Researcher: What kind of surface does this binder cover? The target is an Activator of Hsp90 ATPase 1 family protein from Beijerinckia indica, possibly one domain of it, and the binder is a 72-residue minibinder.
Target: MTEETKPTRNIVAETDVPFPIEQVWRAITDSEYIALWFMKNDLKPEFGHKFTFRSRPIERWDGEFQCQVLDVEENQKISYTWKGGHQELKGFGHFIDTMAIWTLTPNADGSTHVRFEHEGFDMSEEMDGCFEAMSKGSQSILRTLNKMMPDFVEEWATTNS
Starting binder: RRRREWRERFEELADRLLAKLKAKGGKDGVSAEEVFEIIEEVVEEFDDDDDDVYDMLWMLLYMGLGPFLNEQ

Predicted complex (target, then binder):
Amino acid sequence: MTEETKPTRNIVAETDVPFPIEQVWRAITDSEYIALWFMKNDLKPEFGHKFTFRSRPIERWDGEFQCQVLDVEENQKISYTWKGGHQELKGFGHFIDTMAIWTLTPNADGSTHVRFEHEGFDMSEEMDGCFEAMSKGSQSILRTLNKMMPDFVEEWATTNS
Amino acid sequence: RRRREWRERFEELADRLLAKLKAKGGKDGVSAEEVFEIIEEVVEEFDDDDDDVYDMLWMLLYMGLGPFLNEQ
């Protein structure tokens, strides 16, 4: 057996959002709304677009994830690189070079199935705690999206005339 | 209105979480187990029946607010 690449593990989180796919798509691709429920950013759903997700600075890291859009299929899929941290830090602050993937599928009842993946995490035992924490964070991301969607849809309904 | 309250609460939790992480972690950082304990501690401090605090705290860790400098 030949080792050509470093083995990695992936996070997968899934949920159903009781709103049409176009509304869910807006919540995960419109930078203004992403900033309300997730992180400050300058995302545009355009192949090759470079942007940042911005958190609070910590020791020796400016709190910014460097991202580049890799796939965009309107109302269906968006993916982008997720590079952040500092190479000399350990744990969460340590540099990761991963990819986030959102996949939306319409359900028969008019709701939307959301699959969020975060790929490329190191398999080392030293990363186990961080991987588990980020796995919980991915579940919380989806629950938060679900909690905020009614407010977004209500706002959009009052401004769409 | 609701989104303003969500953002204000999110920022308050970020400040609280960061303060606890700094108080717990010296130059060696905070272990994953200690982070889990801190999360539970903050959740108990808020009277929130729908677990918004829990989700906000784990999202904040996802965003890199909880560096682990030592995992031994």

Modeller: A mixed one. Target helices supply greasy residues such as Leu36, Phe38, Met134 and Ile141, next to charged ones such as Arg143, Lys147 and Glu155. Strands add Trp82, Phe116 and His118, and loops add Arg56, Ile58, Trp61 and Phe92. The binder lays three helices and a C-terminal loop across this. Structures and binding changes alike are computed, judged by a structure prediction model's view of the interface and not by any lab test.

Researcher: The first step pairs two mutations on the binder's helix 3. Is D52A + Y62Q tolerated without loss of affinity?

Modeller: No, a large loss of affinity is predicted. In the parent sequence, Asp52 forms a salt bridge with target Lys147. Tyr62 packs among target Phe38, Trp82, Phe116, His118, Met134, Gly137 and Ile141, and hydrogen-bonds to His118. With both changed, the model can't place the binder reliably, so the new contacts are unreadable. Losing a charge and an aromatic ring probably hurts, but the two aren't separated.

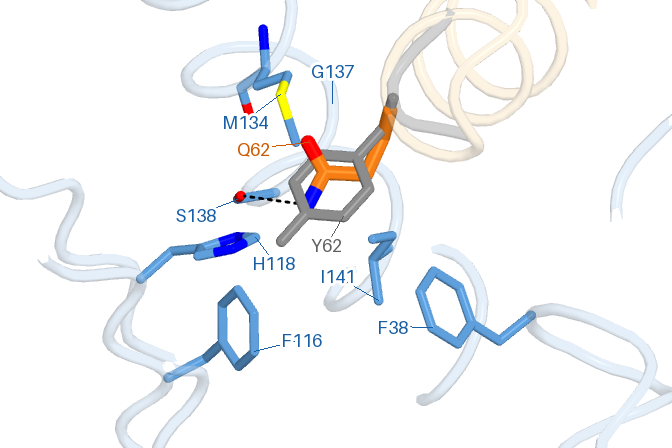
Y62Q near target Phe38, Phe116, His118, Met134 and Ile141, with the old side chain gray, the new one orange and the target's residues blue. These views use one predicted model apiece and draw its polar contacts as dashes; only those that persist from model to model count as bonds in the text.

Researcher: Tighter or looser binding after A32V + D55P, on helices 2 and 3?

Modeller: Looser, by a wide margin, in the prediction. Ala32 packs on target Gly129. Asp55 does more: salt bridges with target Arg143 and Lys147, plus a hydrogen bond to Ser140. Again no dependable placement emerges. Proline carries no charge to answer those two basic residues, a likely part of the loss, though Val32 may share the blame.

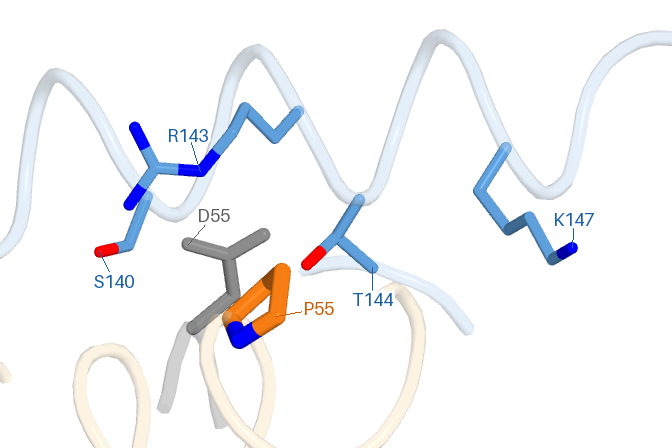
D55P beside target Ser140, Arg143, Thr144 and Lys147.

Researcher: Give me a call on W6R + M63N, on helices 1 and 3: keep, cut, or indifferent?

Modeller: Cut; binding is predicted to worsen. Trp6 packs on target Thr144, whereas Arg6 only grazes Thr144 and Met148. Asn63 still packs on target Phe38 and Met39, keeps its backbone hydrogen bond to Ser55, and adds a side-chain hydrogen bond to Phe38's backbone. The whole binder shifts, however, and Leu65 and Pro67 lose target Arg56 and Ile58. The contacts don't say which mutation is responsible.

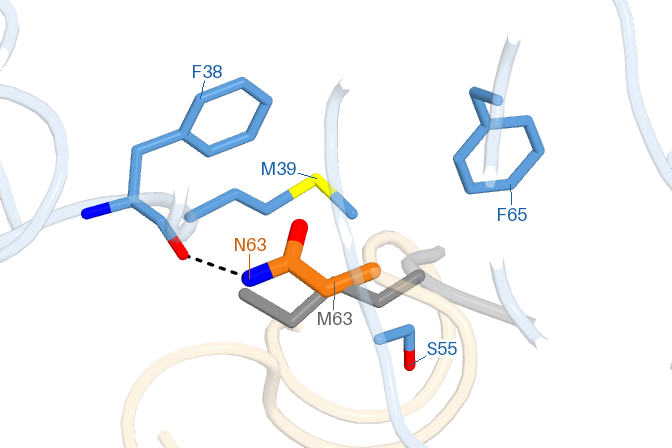
M63N beside target Phe38, Met39, Ser55 and Phe65.

Researcher: Rate M59N + E71R, one on helix 3 and one in the end loop: helps, hurts, or neutral?

Modeller: Hurts, and badly, by prediction. Met59 packs on target Phe38, Ser140, Ile141 and Thr144; Glu71 has no steady contact to lose. The modelled placement falls apart. A polar Asn59 probably suits the greasy Phe38 and Ile141 poorly, but Arg71 isn't ruled out as a cause.

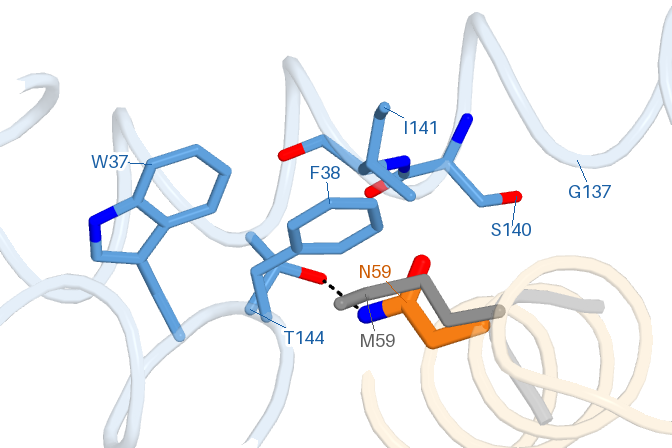
M59N near target Phe38, Ser140, Ile141 and Thr144.

Researcher: How does M59V + Y62V + F68W change affinity for the target? The first two are on helix 3, the third in the loop.

Modeller: It probably lowers it, with a large predicted drop. Met59 and Tyr62 fill neighbouring parts of the surface around target Phe38 and Ile141, while Phe68 packs on target Phe92. No trustworthy placement survives the change. Valine is smaller than either residue it replaces, so underfilled space is a plausible reason. Trp68's share is unknown.

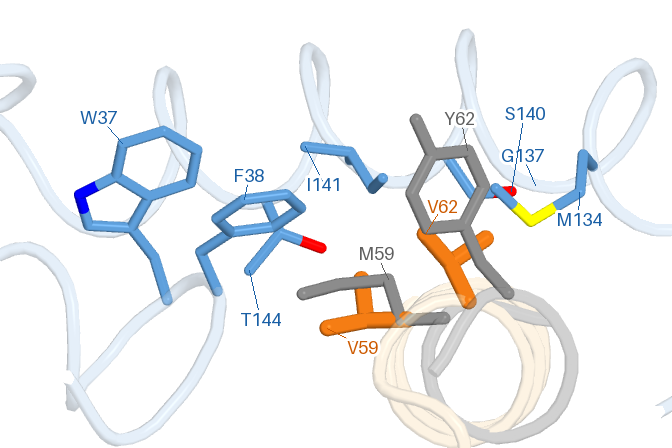
M59V and Y62V near target Phe38, Met134, Ser140 and Ile141.

Researcher: Is P67L + N70T, both in the C-terminal loop, likely to make the binder stickier toward the target?

Modeller: Yes, likely stickier, by a plain predicted margin. Pro67 packs on target Ile58; Leu67 packs on target Trp61 instead. Residue 70 is marginal both ways, with Asn70 brushing Lys90 and Thr70 brushing Gly91 and Phe92. Leu61 loses its packing on Phe92, so the contacts alone don't explain the gain. Both mutations enter the parent sequence.

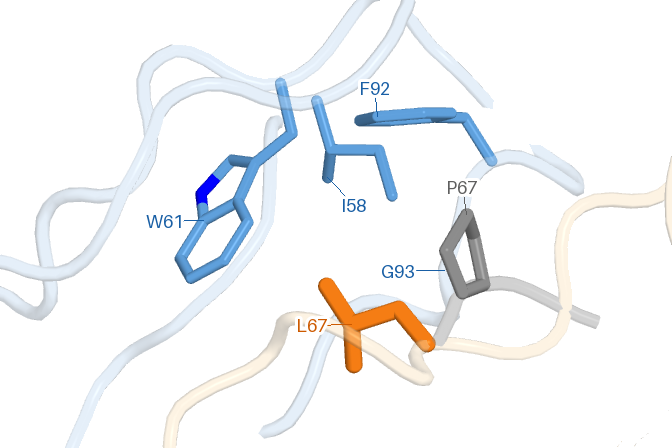
P67L beside target Ile58, Trp61, Phe92 and Gly93.

Researcher: With Leu67 and Thr70 in place, is R3I + A14W + M63I tolerated without loss of affinity? Positions 3 and 14 are on helix 1, and 63 is on helix 3.

Modeller: Yes, tolerated, with predicted affinity about unchanged. Arg3 packs on target Leu36 and pairs with Glu155; Ile3 gives up that salt bridge but packs on Leu36, Asp151 and Phe152. Trp14 adds Ser55 to Ala14's packing on Arg56, and Ile63 keeps Met63's contacts. Small gains and losses may simply cancel. The parent sequence stays as it is.

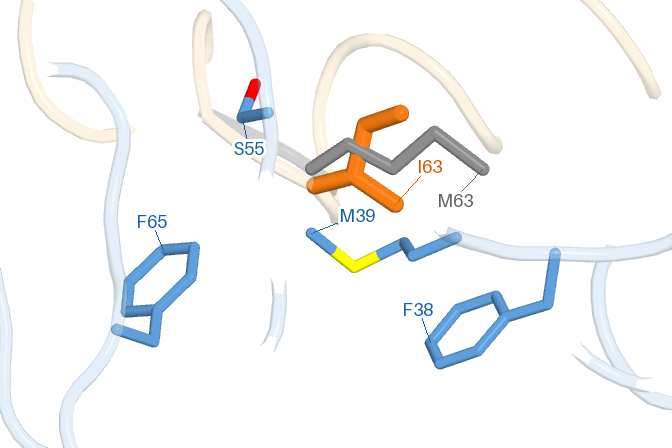
M63I beside target Phe38, Met39, Ser55 and Phe65.

Researcher: Tighter or looser binding after D15Q + L67S + T70W, one on helix 1 and two in the loop?

Modeller: Looser, the model predicts. Asp15's salt bridge with target Arg56 fades to a light touch from Gln15. Ser67 leaves Trp61 to pack on target Gly93 and hydrogen-bond to its backbone, and Trp70 finds no lasting partner. Elsewhere, Arg7 loses a hydrogen bond to Ala35's backbone. Neutral Gln15 can't replace the lost charge pairing, which may contribute, but three mutations moved together.

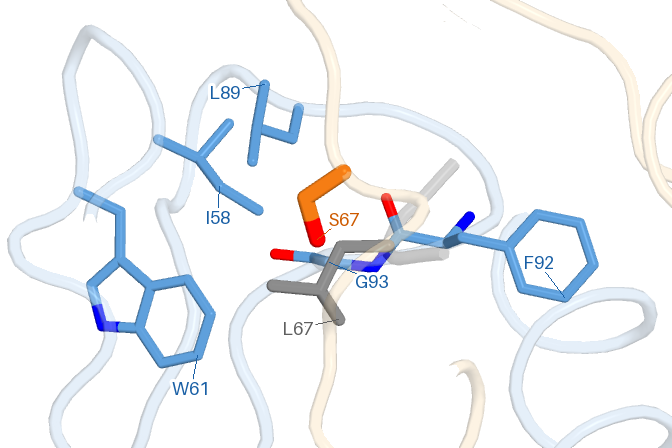
L67S beside target Ile58, Trp61, Phe92 and Gly93.

Researcher: Give me a call on R7A + L65K, helix 1 and loop: keep, cut, or indifferent?

Modeller: Cut; binding is predicted to worsen greatly. Arg7's side chain hydrogen-bonds to the backbone of target Ala35, and Ala7 holds nothing. Lys65 packs on target Ser55 and Arg56, more firmly than Leu65 did, but brings a positive charge close to the arginine's. That repulsion is a reasonable suspect. Leu67 also loses Trp61, and Met63 its backbone hydrogen bond to Ser55.

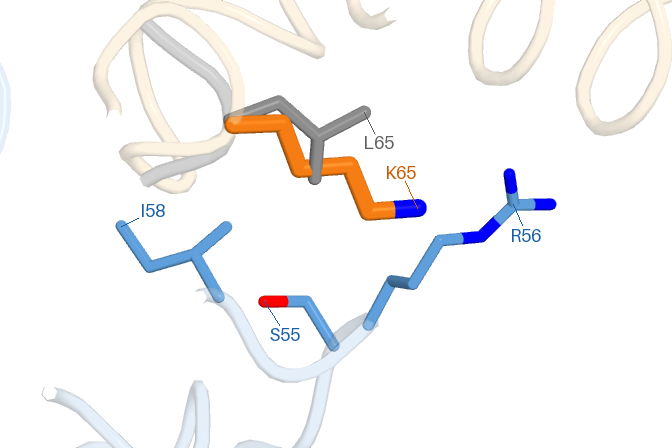
L65K beside target Ser55, Arg56 and Ile58.

Researcher: Rate R7N + Y62W, on helices 1 and 3: helps, hurts, or neutral?

Modeller: Hurts, with a large predicted loss. Asn7 drops the hydrogen bond to Ala35's backbone and only skims target Leu36. Trp62 keeps all of Tyr62's packing but hydrogen-bonds to target Ser138 instead of His118. So little visible change doesn't account for so large a drop.

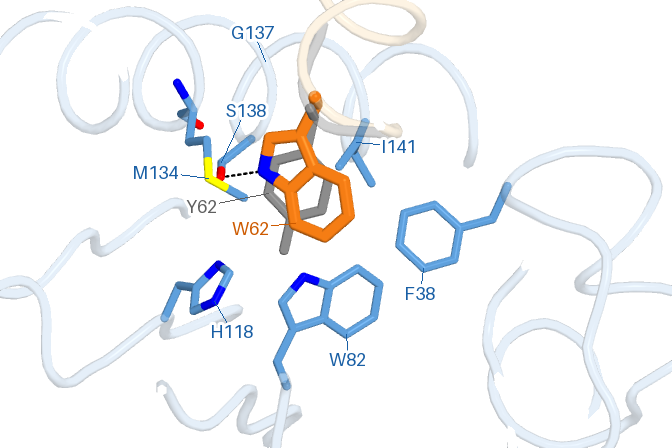
Y62W among target Phe38, Trp82, His118, Met134 and Ser138.

Researcher: How does Y62L + T70L + Q72N change affinity for the target? That is helix 3 plus two loop positions.

Modeller: It probably lowers it. Leu62 still packs on target Phe38, Met134 and Gly137, and reaches Ser138, but loses Trp82, Phe116, Ile141 and both its packing on and hydrogen bond to His118. Positions 70 and 72 go from faint contacts to none. Leucine has neither tyrosine's ring nor its hydroxyl, the likeliest reason here.

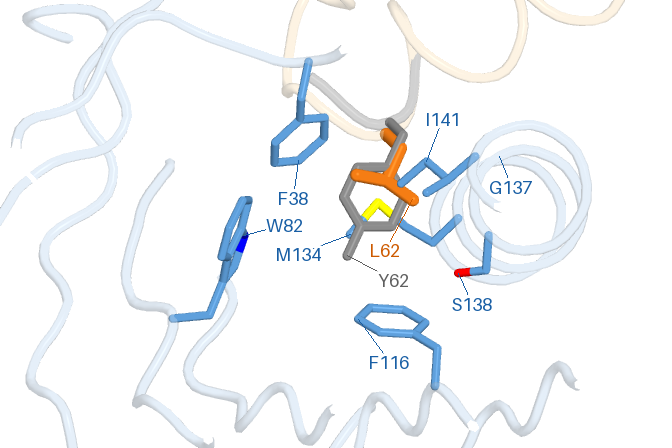
Y62L among target Phe38, Trp82, Phe116, Met134 and Ile141.

Researcher: Is R3E + D15N, both on helix 1, likely to make the binder stickier toward the target?

Modeller: No, likely unchanged. Glu3 keeps packing on target Leu36 but can't pair with Glu155, since both are acidic. Asn15 replaces a salt bridge to target Arg56 with a hydrogen bond. Arg7 also loses Ala35's backbone. The prediction barely registers any of this, so these polar links may each contribute little. The parent sequence is kept.

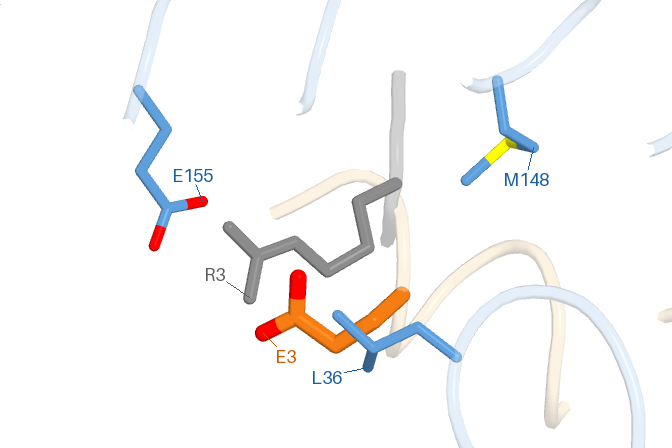
R3E beside target Leu36, Met148 and Glu155.

Researcher: Is R7M + A14E + Q72D tolerated without loss of affinity? The first two are on helix 1, the last near the C-terminus.

Modeller: Yes, tolerated, with predicted affinity about level. Met7 swaps the hydrogen bond to Ala35's backbone for a faint touch on target Leu36. Glu14 packs on target Arg56 as Ala14 did; Leu18 joins it there, while Glu11 loses its salt bridge to that arginine. Asp72 has no steady contact. These changes may offset one another, and the parent sequence stands.

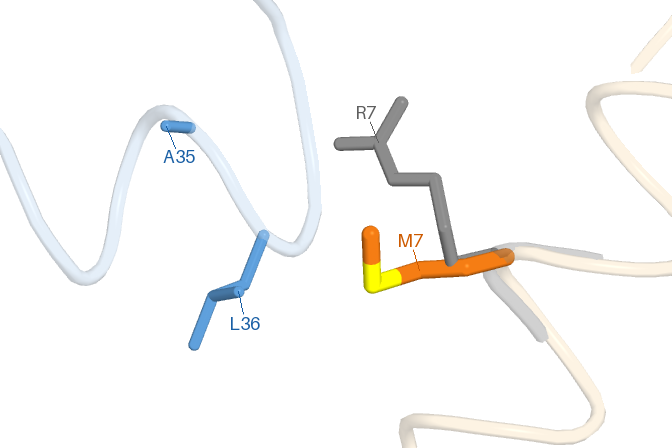
R7M beside target Ala35 and Leu36.

Researcher: Tighter or looser binding after R2P + W6R + L65A, spread over the N-terminus, helix 1 and the loop?

Modeller: Looser, by prediction. Pro2 loses Arg2's salt bridge with target Asp151. Arg6 trades packing on Thr144 for Met148, and Ala65 no longer reaches the loop around Arg56. Tyr62 gains Ser138 and Thr70 gains Leu89. Smaller or uncharged side chains at positions 2 and 65 may simply offer less to hold, but no single mutation can be blamed.

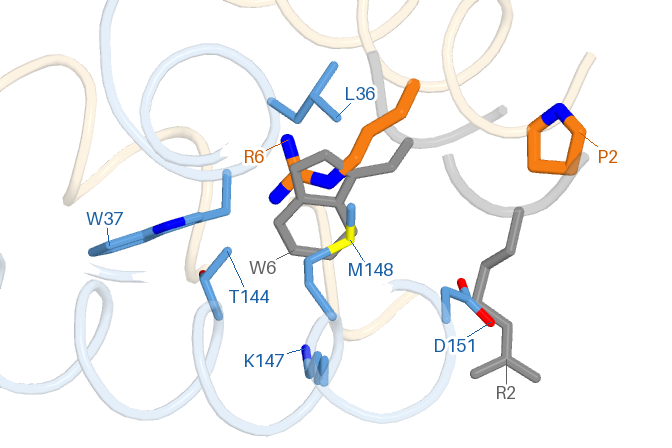
R2P and W6R near target Leu36, Thr144, Met148 and Asp151.

Researcher: Give me a call on R3P + M59I + T70K: keep, cut, or indifferent? They sit at the start of helix 1, on helix 3 and in the loop.

Modeller: Keep; binding is predicted to improve. Pro3 gives up the salt bridge to target Glu155 but packs on Leu36, Met148, Asp151 and Phe152, while the binder's Arg4 takes over the pairing with Glu155. Ile59 keeps every contact of Met59, and Lys70 has no steady one. Extra greasy packing near Leu36 may help, though the three aren't separated. All three join the parent sequence.

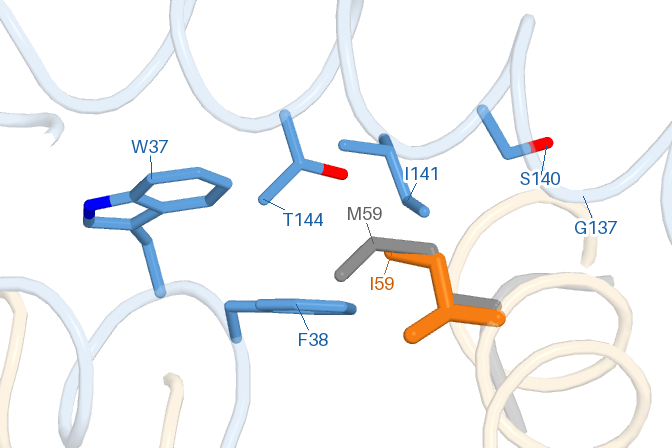
M59I near target Phe38, Ser140, Ile141 and Thr144.

Researcher: On that parent sequence, rate W58Y + M63N, both on helix 3: helps, hurts, or neutral?

Modeller: Helps, according to the prediction. Tyr58 keeps Trp58's packing on target Lys136 but leaves Ala133. Asn63 still packs on Met39, keeps its backbone hydrogen bond to Ser55, and adds a side-chain one to Phe38's backbone. That polar link may contribute. Arg4 also gains a salt bridge to Glu32, while Ile59 loses Phe38. Both mutations are carried forward.

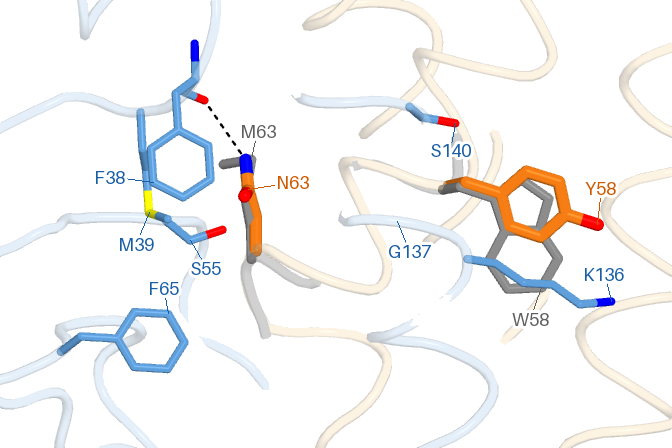
W58Y and M63N near target Phe38, Met39, Ser55 and Lys136.

Researcher: Where does that leave the best design?

Modeller: With R3P, W58Y, M59I, M63N, P67L and N70K relative to the start, and a far stronger predicted interface. Whether it really binds is unknown.
Best design: RRPREWRERFEELADRLLAKLKAKGGKDGVSAEEVFEIIEEVVEEFDDDDDDVYDMLYILLYNGLGLFLKEQ

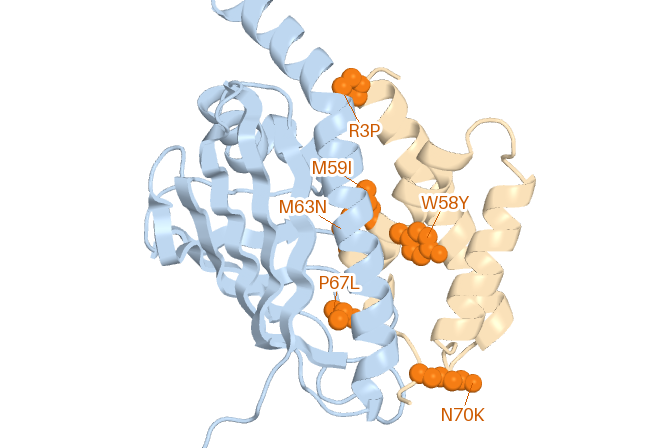
The whole final complex, with the target pale blue, the binder pale orange and the side chains that differ from the start as orange spheres.

Researcher: So what does this target want from a binder?

Modeller: The predictions favor tyrosine at 62, in the pocket lined by target Phe38, Trp82, Phe116, His118 and Met134. Gln, Val, Trp and Leu there all came in losing combinations. Next to it, position 59 favors a greasy side chain of good size: Ile came in a winning set, Asn and Val in losing ones.

Acids at 52 and 55 suit target Lys147 and Arg143, and the sets that removed them lost heavily. Trp6 looks worth keeping, since Arg there lost twice in company. In the loop, leucine is favored at 65 and 67; avoid a positive charge at 65, close to target Arg56.

Other positions are looser. Position 3 accepts Ile or Glu, with Pro in a winning set. Position 14 accepts Trp or Glu. Arg7 can become Met, though Ala and Asn fell in losing sets. Asn63 lost in one combination and won in another, so its value may depend on its surroundings. Most mutations were tried only in company, so these are leanings to test, not rules.